# Nanobody variants against a DUF1330 domain-containing protein

Target, a DUF1330 domain-containing protein from Bacteroidota: MEPNTSERLYITLLLFVKGGKENVFLEYEAAVLPILPKYNGMLHYRIRPEQTAYIQPKEDVPYEIHLVSFASDTDFDNYRQDPERQQYTPLFQESVEKIVLVKGHIMS

Starting nanobody, numbered sequentially rather than by an antibody scheme: QLQLVESGGGLVQAGGSLRLSCTASGSTNRMGWFRQGPGKEREFVAVIFVSSGRKYYVDSVKGRFTISRDNAKNTLYLQMNSLKSEDTAVYYCAAVSTNNIEHRYWGKGTRVTVSS

Co-folded model of the target and the binder:
């Protein structure tokens, strides 16, 4: 049986940014998003929710919500370990309070 | 389309210095230097973030190389001191434009050869 070469890994991220560090986060984001194509990665959506964005239940609102994809789990792992990307870890640590990261595949 | 033109490469003795320049045709969010040595993959060298002035370097060049930018001239510099034979490479300017932060543009490169 041939593997399913069209099965992309999809990743949803909720990004919670420290108050007053939004510009640092945007610099981090601008640094790492251009690296995605090196690992067959794609940014599908990048959303800035309003503070009233939750309909139910009431939760803290993330600063941004991303949907990205990679051709494989291996590509995602390699993206995370990219030597240039790793140099930007201090920007992430300064600006991001927490993330929620969930991975899966599109159902047909 | 953002165009990047490098200059300043050449032949230099080990222990010597060179200064590379790169002029961008448009507004940039981030500019940096990469290099590709003989038979090697292109590797990250240094980056400067235009708005904040933050700078990052690969460990092998820290303390020897300095990245800087002249905002008025839209020109990126790399001051390379204490050069080693391992620094021999084609050096590429890279930038991310303010109009498309997901896309990285590349110059054609400038060759640096460090002789022993």
């Amino acid at each position: 049986m041939e593997p399913n070469t069209s099965e992309r890994l999809y990743i949803t991220l909720l990004l919670f940014v420290k108050g007053g560090k939004e510009n640092v986060f945007l610099e981090y984001e601008a640094a790492v998003l251009p690296i995605l194509p090196k690992y067959n990665g794609m940014l599908h959506y990048r959303i800035r929710p309003e503070q009233t964005a939750y309909i139910q239940p009431k939760e803290d609102v993330p600063y941004e919500i991303h949907l990205v994809s990679f051709a494989s789990d291996t590509d995602f792992d390699n993206y995370r370990q990219d030597p240039e990307r790793q140099q930007y870890t201090p920007l992430f640590q300064e600006s991001v309070e927490k993330i929620v990261l969930v991975k899966g595949h599109i159902m047909s | 389309q953002l165009q990047l033109v490098e200059s300043g490469g050449g032949l230099v003795q080990a222990g010597g210095s060179l200064r590379l320049s790169c002029t961008a045709s448009g507004s940039t969010n981030r500019m940096g230097w990469f290099r590709q040595g003989p038979g090697k993959e292109r590797e990250f060298v240094a980056v400067i973030f235009v708005s904040s002035g933050r700078k990052y370097y690969v460990d092998s060049v820290k303390g020897r190389f300095t990245i800087s930018r002249d905002n008025a001239k839209n020109t990126l510099y790399l001051q390379m001191n204490s050069l080693k034979s391992e620094d021999t490479a084609v050096y590429y300017c890279a930038a991310v434009s303010t109009n498309n932060i997901e896309h990285r543009y590349w110059g054609k490169g400038t060759r640096v050869t460090v002789s022993s």

All structures and binding outcomes are predictions from modeled complexes, not measurements.

## 1. Asparagine 29 to glutamine

The binder's Asn29 only grazes target Ala30. Changing it to glutamine: essentially no change in predicted binding. Gln29 rests more fully on Ala30, apparently to little effect, and the starting design remains the reference.

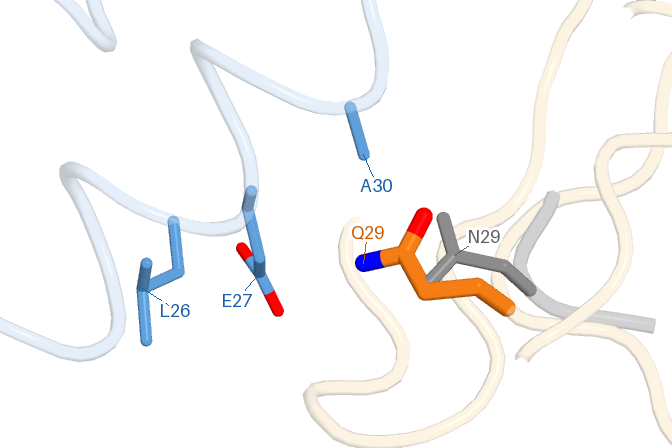
Asparagine 29 (gray) to glutamine (orange), with target Leu26, Glu27 and Ala30 (blue). Here and below, any dashes link polar atoms that lie close in one sampled model; some don't hold up in repeat predictions, and the text doesn't count them.

## 2. Tyrosine 56 to isoleucine

The binder's Tyr56 lies against the target's helical residues Tyr88 and Leu91. According to the structural model, isoleucine here greatly increases binding, and this candidate becomes the reference. Ile56 keeps both contacts, while target Tyr88 trades binder Val47 and Phe49 for Phe44, and binder Ile101 reaches target Ala30. A compact, branched side chain may seat better on this hydrophobic patch.

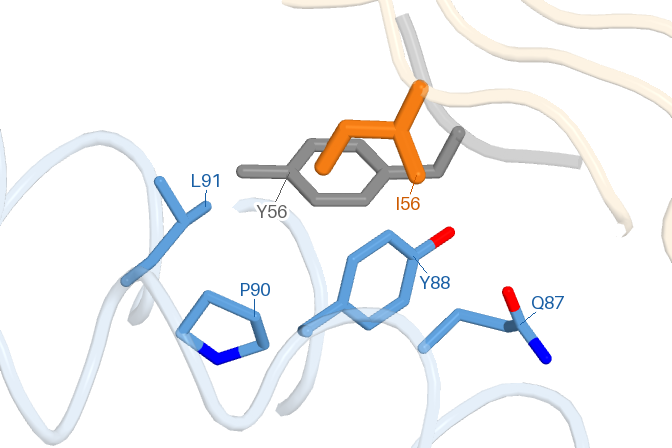
Tyrosine 56 to isoleucine, with target Tyr88 and Leu91.

## 3. Arginine 54 to leucine, arginine 104 to glycine

Binder Arg54 forms salt bridges with target Glu27 and Glu94 and touches Leu91; binder Arg104 pairs with target Glu84. When both changes are introduced, the predicted complex is much weaker. The binder shifts, Leu54 meets target Pro90 and Leu91, and Gly104 has no stable partner. Losing charge pairing with this acidic surface is the likely cause.

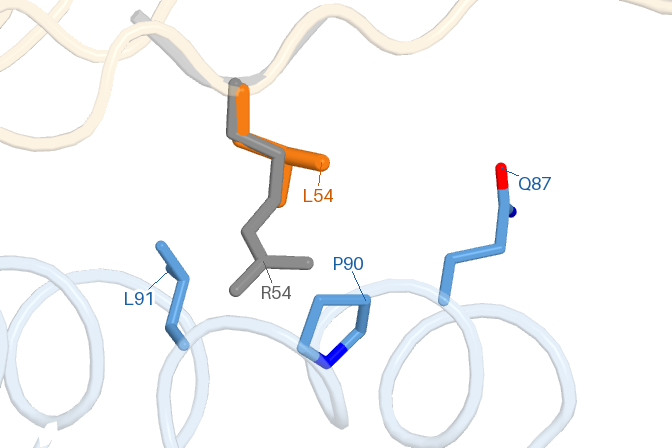
Arginine 54 to leucine, with target Pro90 and Leu91 and the old binder overlaid on the new pose.

## 4. Phenylalanine 49 to lysine, isoleucine 101 to histidine

Binder Phe49 sits against target Glu27, Ala31 and Leu91, and binder Ile101 against target Ala30. Lysine and histidine in their places: a much worse predicted binder. The model finds no reliable placement. Burying a charge at position 49 may be costly, though the two effects cannot be separated.

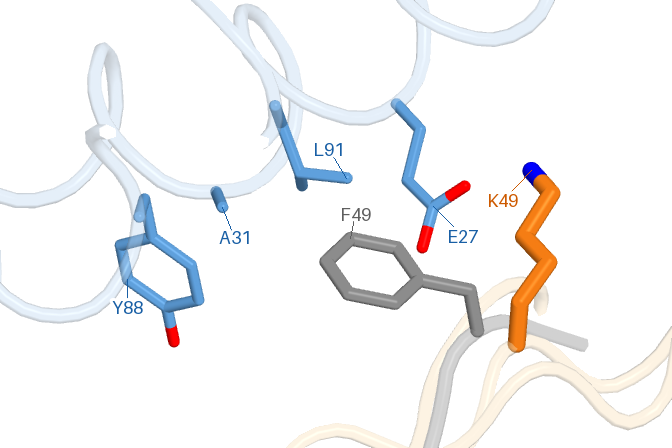
Phenylalanine 49 to lysine, with target Glu27, Ala31, Tyr88 and Leu91.

## 5. Asparagine 29 to isoleucine, histidine 103 to lysine

Binder Asn29 brushes target Ala30, while His103 has no lasting contact. According to the model, the two changes increase binding, and both enter the reference. Ile29 and Lys103 only skim target Ala30 and Pro34, respectively, and binder Arg30 loses its hydrogen bond to target Tyr88. These contacts do not explain the gain.

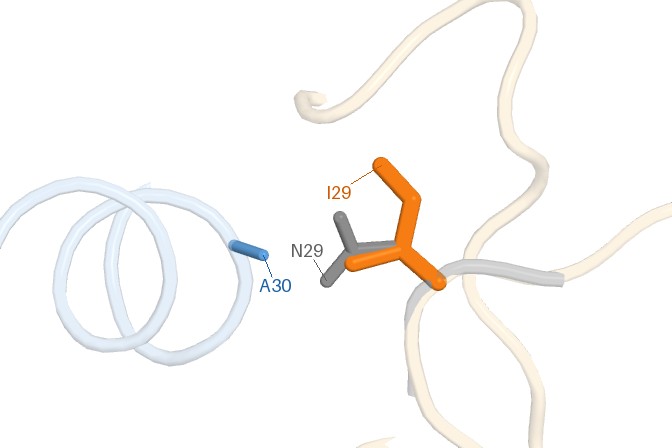
Asparagine 29 to isoleucine, with target Ala30.

## 6. Arginine 30 to tyrosine, arginine 54 to glycine

Binder Arg30 hydrogen-bonds to the target's Ala30 backbone, touches Ala31 and pairs with Glu84; Arg54 engages target Glu27, Glu94 and Leu91. When both are replaced, the modeled complex is about as tight, so the reference stays. Tyr30 covers both alanines and Gly54 loses touch with the target. New contacts, including binder Phe49 with target Tyr88, may offset the lost salt bridges.

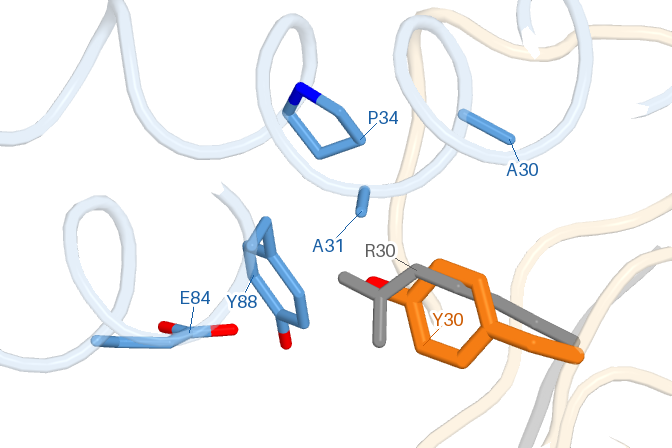
Arginine 30 to tyrosine, with target Ala30, Ala31 and Glu84.

## 7. Phenylalanine 49 to arginine, arginine 104 to leucine

Binder Phe49 contacts target Glu27, Ala31 and Leu91; Arg104 leans on target Pro34 and pairs with Glu84. The two changes together: a far worse predicted binder, with no dependable binding geometry. A charge in a largely nonpolar site and the removal of a salt bridge may both contribute.

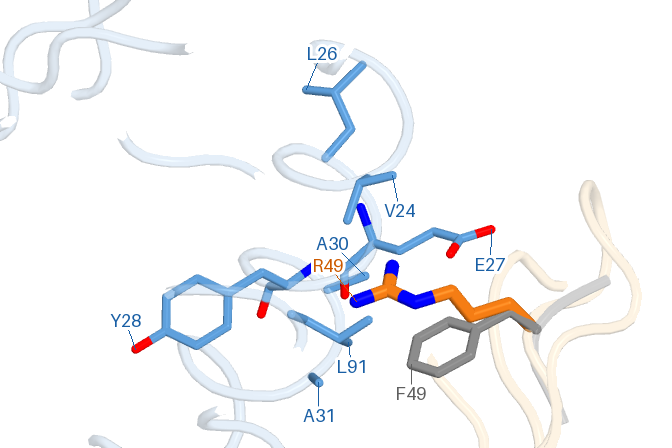
Phenylalanine 49 to arginine, overlaid on the earlier pose, with target Glu27, Ala31 and Leu91.

## 8. Isoleucine 29 to valine, phenylalanine 49 to leucine

Binder Ile29 grazes target Ala30, and Phe49 spans target Glu27, Ala31 and Leu91. In the structural model, these changes sharply decrease binding. Val29 keeps its light touch, but Leu49 no longer reaches Ala31, suggesting that the smaller side chain underfills its site.

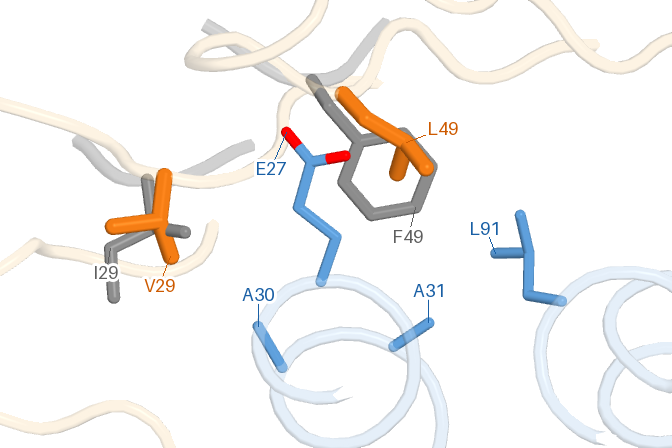
Isoleucine 29 to valine and phenylalanine 49 to leucine, with target Glu27, Ala30, Ala31 and Leu91.

## 9. Valine 47 to methionine, arginine 104 to isoleucine

Binder Val47 just reaches target Tyr88, while Arg104 engages target Pro34 and Glu84. When these changes are introduced, the predicted complex is much weaker and its arrangement uncertain. Methionine may crowd the interface, and isoleucine cannot form the salt bridge.

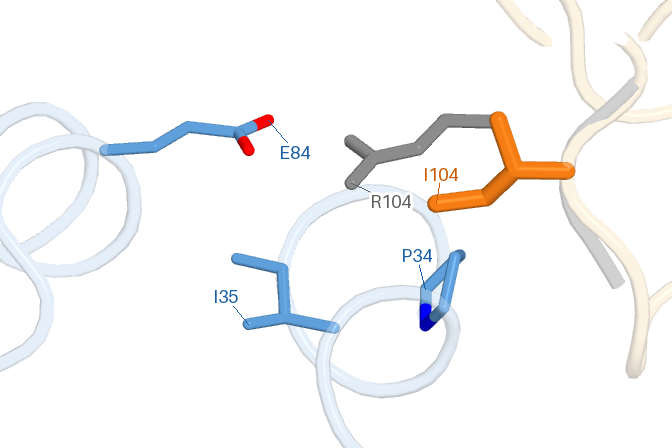
Arginine 104 to isoleucine, overlaid on the earlier pose, with target Pro34, Ile35 and Glu84.

## 10. Arginine 104 to glycine

This candidate removes only the binder side chain that links target Pro34 and Glu84. Glycine at 104: a worse predicted binder. Gly104 hardly meets Pro34, and binder Arg30 also loses its bridge to Glu84, suggesting that this acid needs a positive partner.

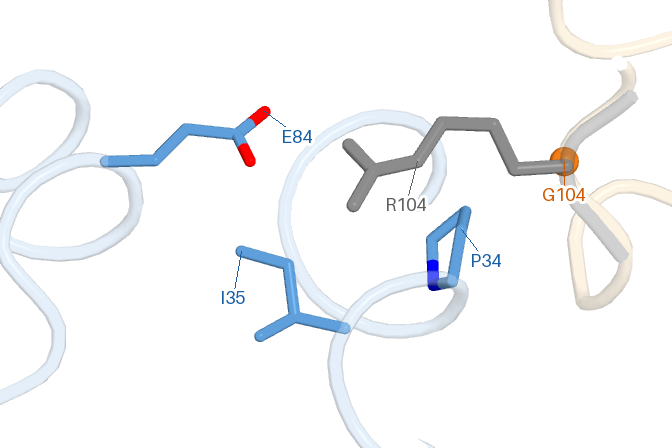
Arginine 104 to glycine, with target Pro34, Ile35 and Glu84.

## 11. Serine 52 to aspartate, isoleucine 56 to valine

Binder Ser52 hydrogen-bonds to target Glu27, and Ile56 rests on target Tyr88 and Leu91. According to the model, the changes greatly decrease binding, leaving no trustworthy placement. Aspartate may repel Glu27, and valine offers less hydrophobic surface, but neither is tested alone.

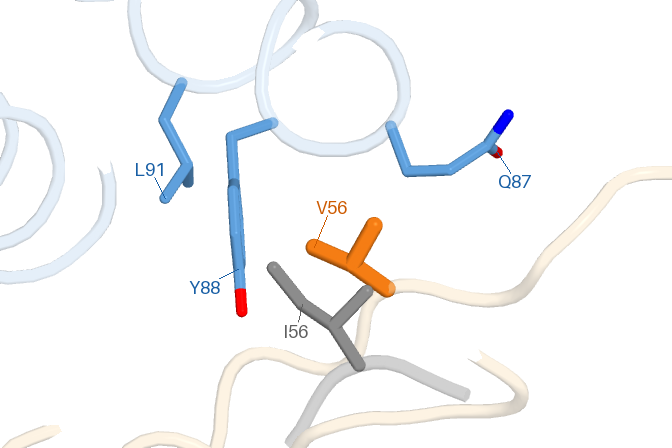
Isoleucine 56 to valine, with target Gln87, Tyr88 and Leu91.

## 12. Phenylalanine 49 to leucine

Here only binder Phe49, which touches target Glu27, Ala31 and Leu91, changes. When leucine is introduced, the computed complex is much weaker. As in candidate 8, the Ala31 contact disappears, binder Arg54 parts from target Glu27, and binder Ile101 from target Glu29. Leucine alone suffices for the loss, probably because it cannot match the ring's shape.

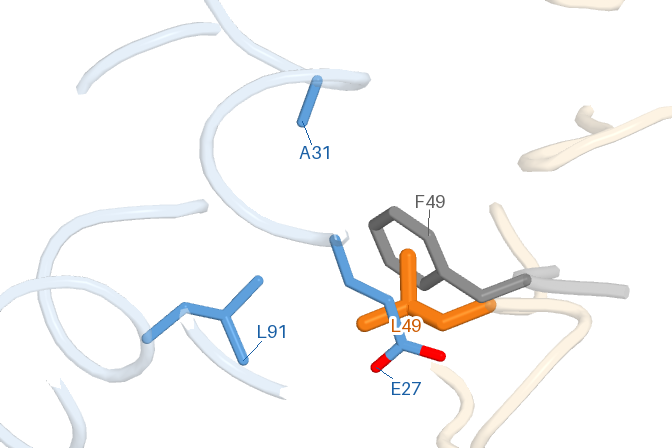
Phenylalanine 49 to leucine, with target Glu27, Ala31 and Leu91.

## 13. Phenylalanine 49 to tyrosine

This change adds a hydroxyl to the binder ring lying among target Glu27, Ala31 and Leu91. Tyrosine at 49: a much worse predicted binder, which the model cannot place reliably. The site seems to lack room or a polar partner for the hydroxyl.

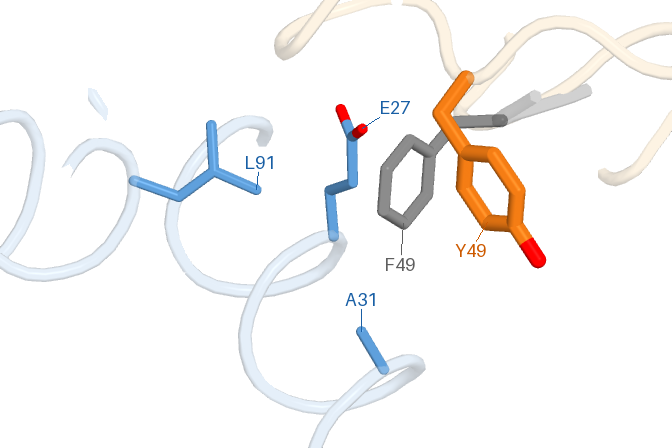
Phenylalanine 49 to tyrosine, with target Glu27, Ala31 and Leu91.

## 14. Isoleucine 56 to proline

Binder Ile56 sits on target Tyr88 and Leu91. According to the model, proline strongly decreases binding. Pro56 leaves both and only brushes target Gln87; binder Ser52 and Arg54 lose their bonds to target Glu27. Proline probably removes useful packing and may distort the backbone.

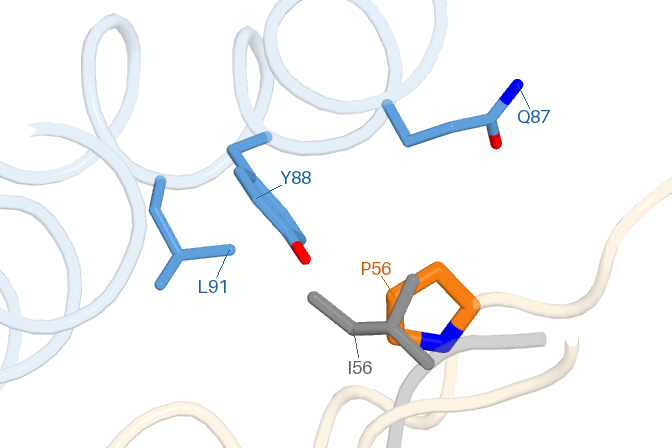
Isoleucine 56 to proline, with target Gln87, Tyr88 and Leu91.

## 15. Isoleucine 56 to tyrosine, isoleucine 101 to alanine

Binder Ile56 touches target Tyr88 and Leu91, and Ile101 nestles among target Glu29, Ala30, Leu33 and Arg46. When both change, the predicted complex is far weaker. Tyr56 keeps the same partners, while Ala101 merely skims target Ala30, Pro34 and Arg46. Undoing candidate 2 likely costs much, and thinner packing at 101 may add to it.

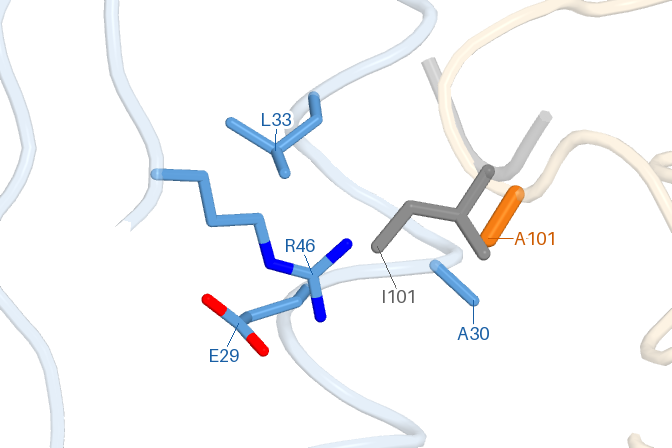
Isoleucine 101 to alanine, with target Glu29, Ala30, Leu33 and Arg46.

## 16. Arginine 54 to leucine, isoleucine 101 to glutamine

Binder Arg54 bridges target Glu27 and Glu94, and Ile101 fills the patch around target Leu33. Leucine and glutamine here: a worse predicted binder. The nanobody shifts, with Leu54 on target Pro90 and Leu91 and Gln101 retaining only target Ala30. Candidate 3 also shifts, so Leu54 may drive the movement, though it is never isolated.

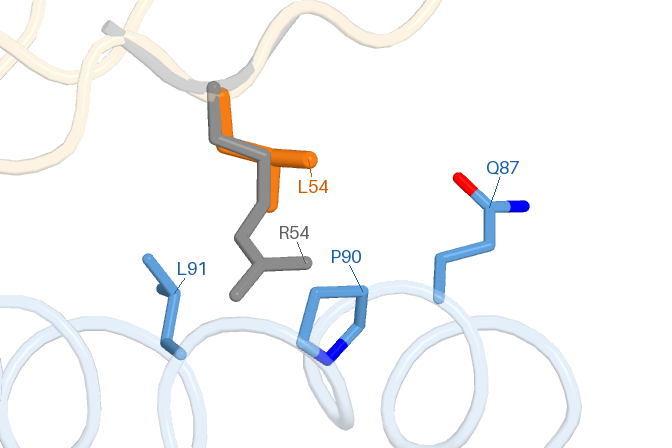
Arginine 54 to leucine, with target Gln87, Pro90 and Leu91 and the old binder overlaid on the new pose.

## 17. Arginine 30 to proline, serine 51 to glycine

Binder Arg30 engages target Ala30, Ala31 and Glu84, while Ser51 has no stable partner. According to the structural model, the changes increase binding, and both join the reference. Pro30 rests on Ala30 and Gly51 grazes target Glu27. That glutamate loses binder Arg54 but gains packing from Ile29 and a backbone hydrogen bond from Ser52, while binder Phe49 regains target Tyr88. The loops may fit better, though neither change can be credited alone.

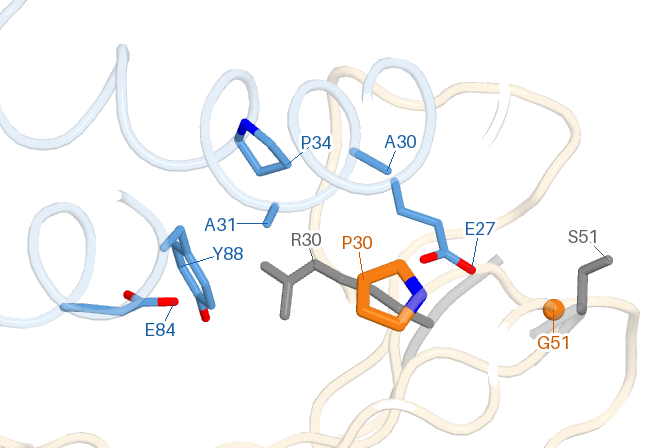
Arginine 30 to proline and serine 51 to glycine, with target Glu27, Ala30 and Glu84.

## What the target wants

Candidate 17 is the best overall, predicted to bind far better than the start. It carries Ile29, Pro30, Gly51, Ile56 and Lys103.

Final sequence: QLQLVESGGGLVQAGGSLRLSCTASGSTIPMGWFRQGPGKEREFVAVIFVGSGRKIYVDSVKGRFTISRDNAKNTLYLQMNSLKSEDTAVYYCAAVSTNNIEKRYWGKGTRVTVSS

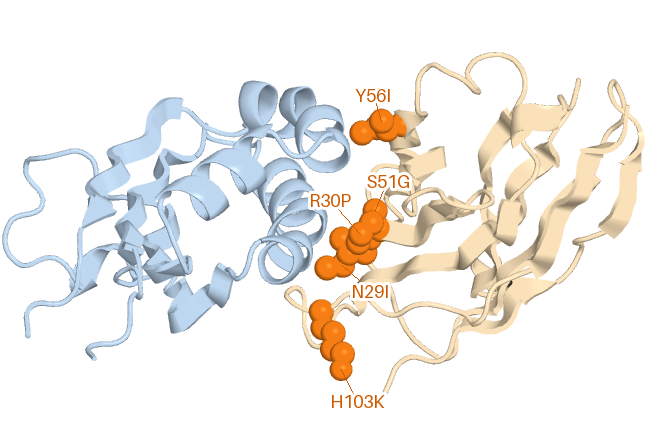
The final complex, with the target pale blue, the binder pale orange and side chains that differ from the start as orange spheres.

The predictions favor a closely fitted hydrophobic center: binder Phe49 among target Glu27, Ala31, Tyr88 and Leu91, and binder Ile56 on Tyr88. Isoleucine also seems preferred at 101, though it changes only in pairs. Binder Phe34 and Phe44 lie against target Glu84 but are untested.

Around this center, the models favor arginine at 104 for target Glu84 and, less certainly, a neutral hydrogen-bond donor at 52 for target Glu27. The arginines at 30 and 54 appear replaceable in some combinations. The predictions argue against smaller, charged or hydroxyl-bearing replacements at 49, tyrosine or proline at 56, losing the charge at 104 and, tentatively, leucine at 54.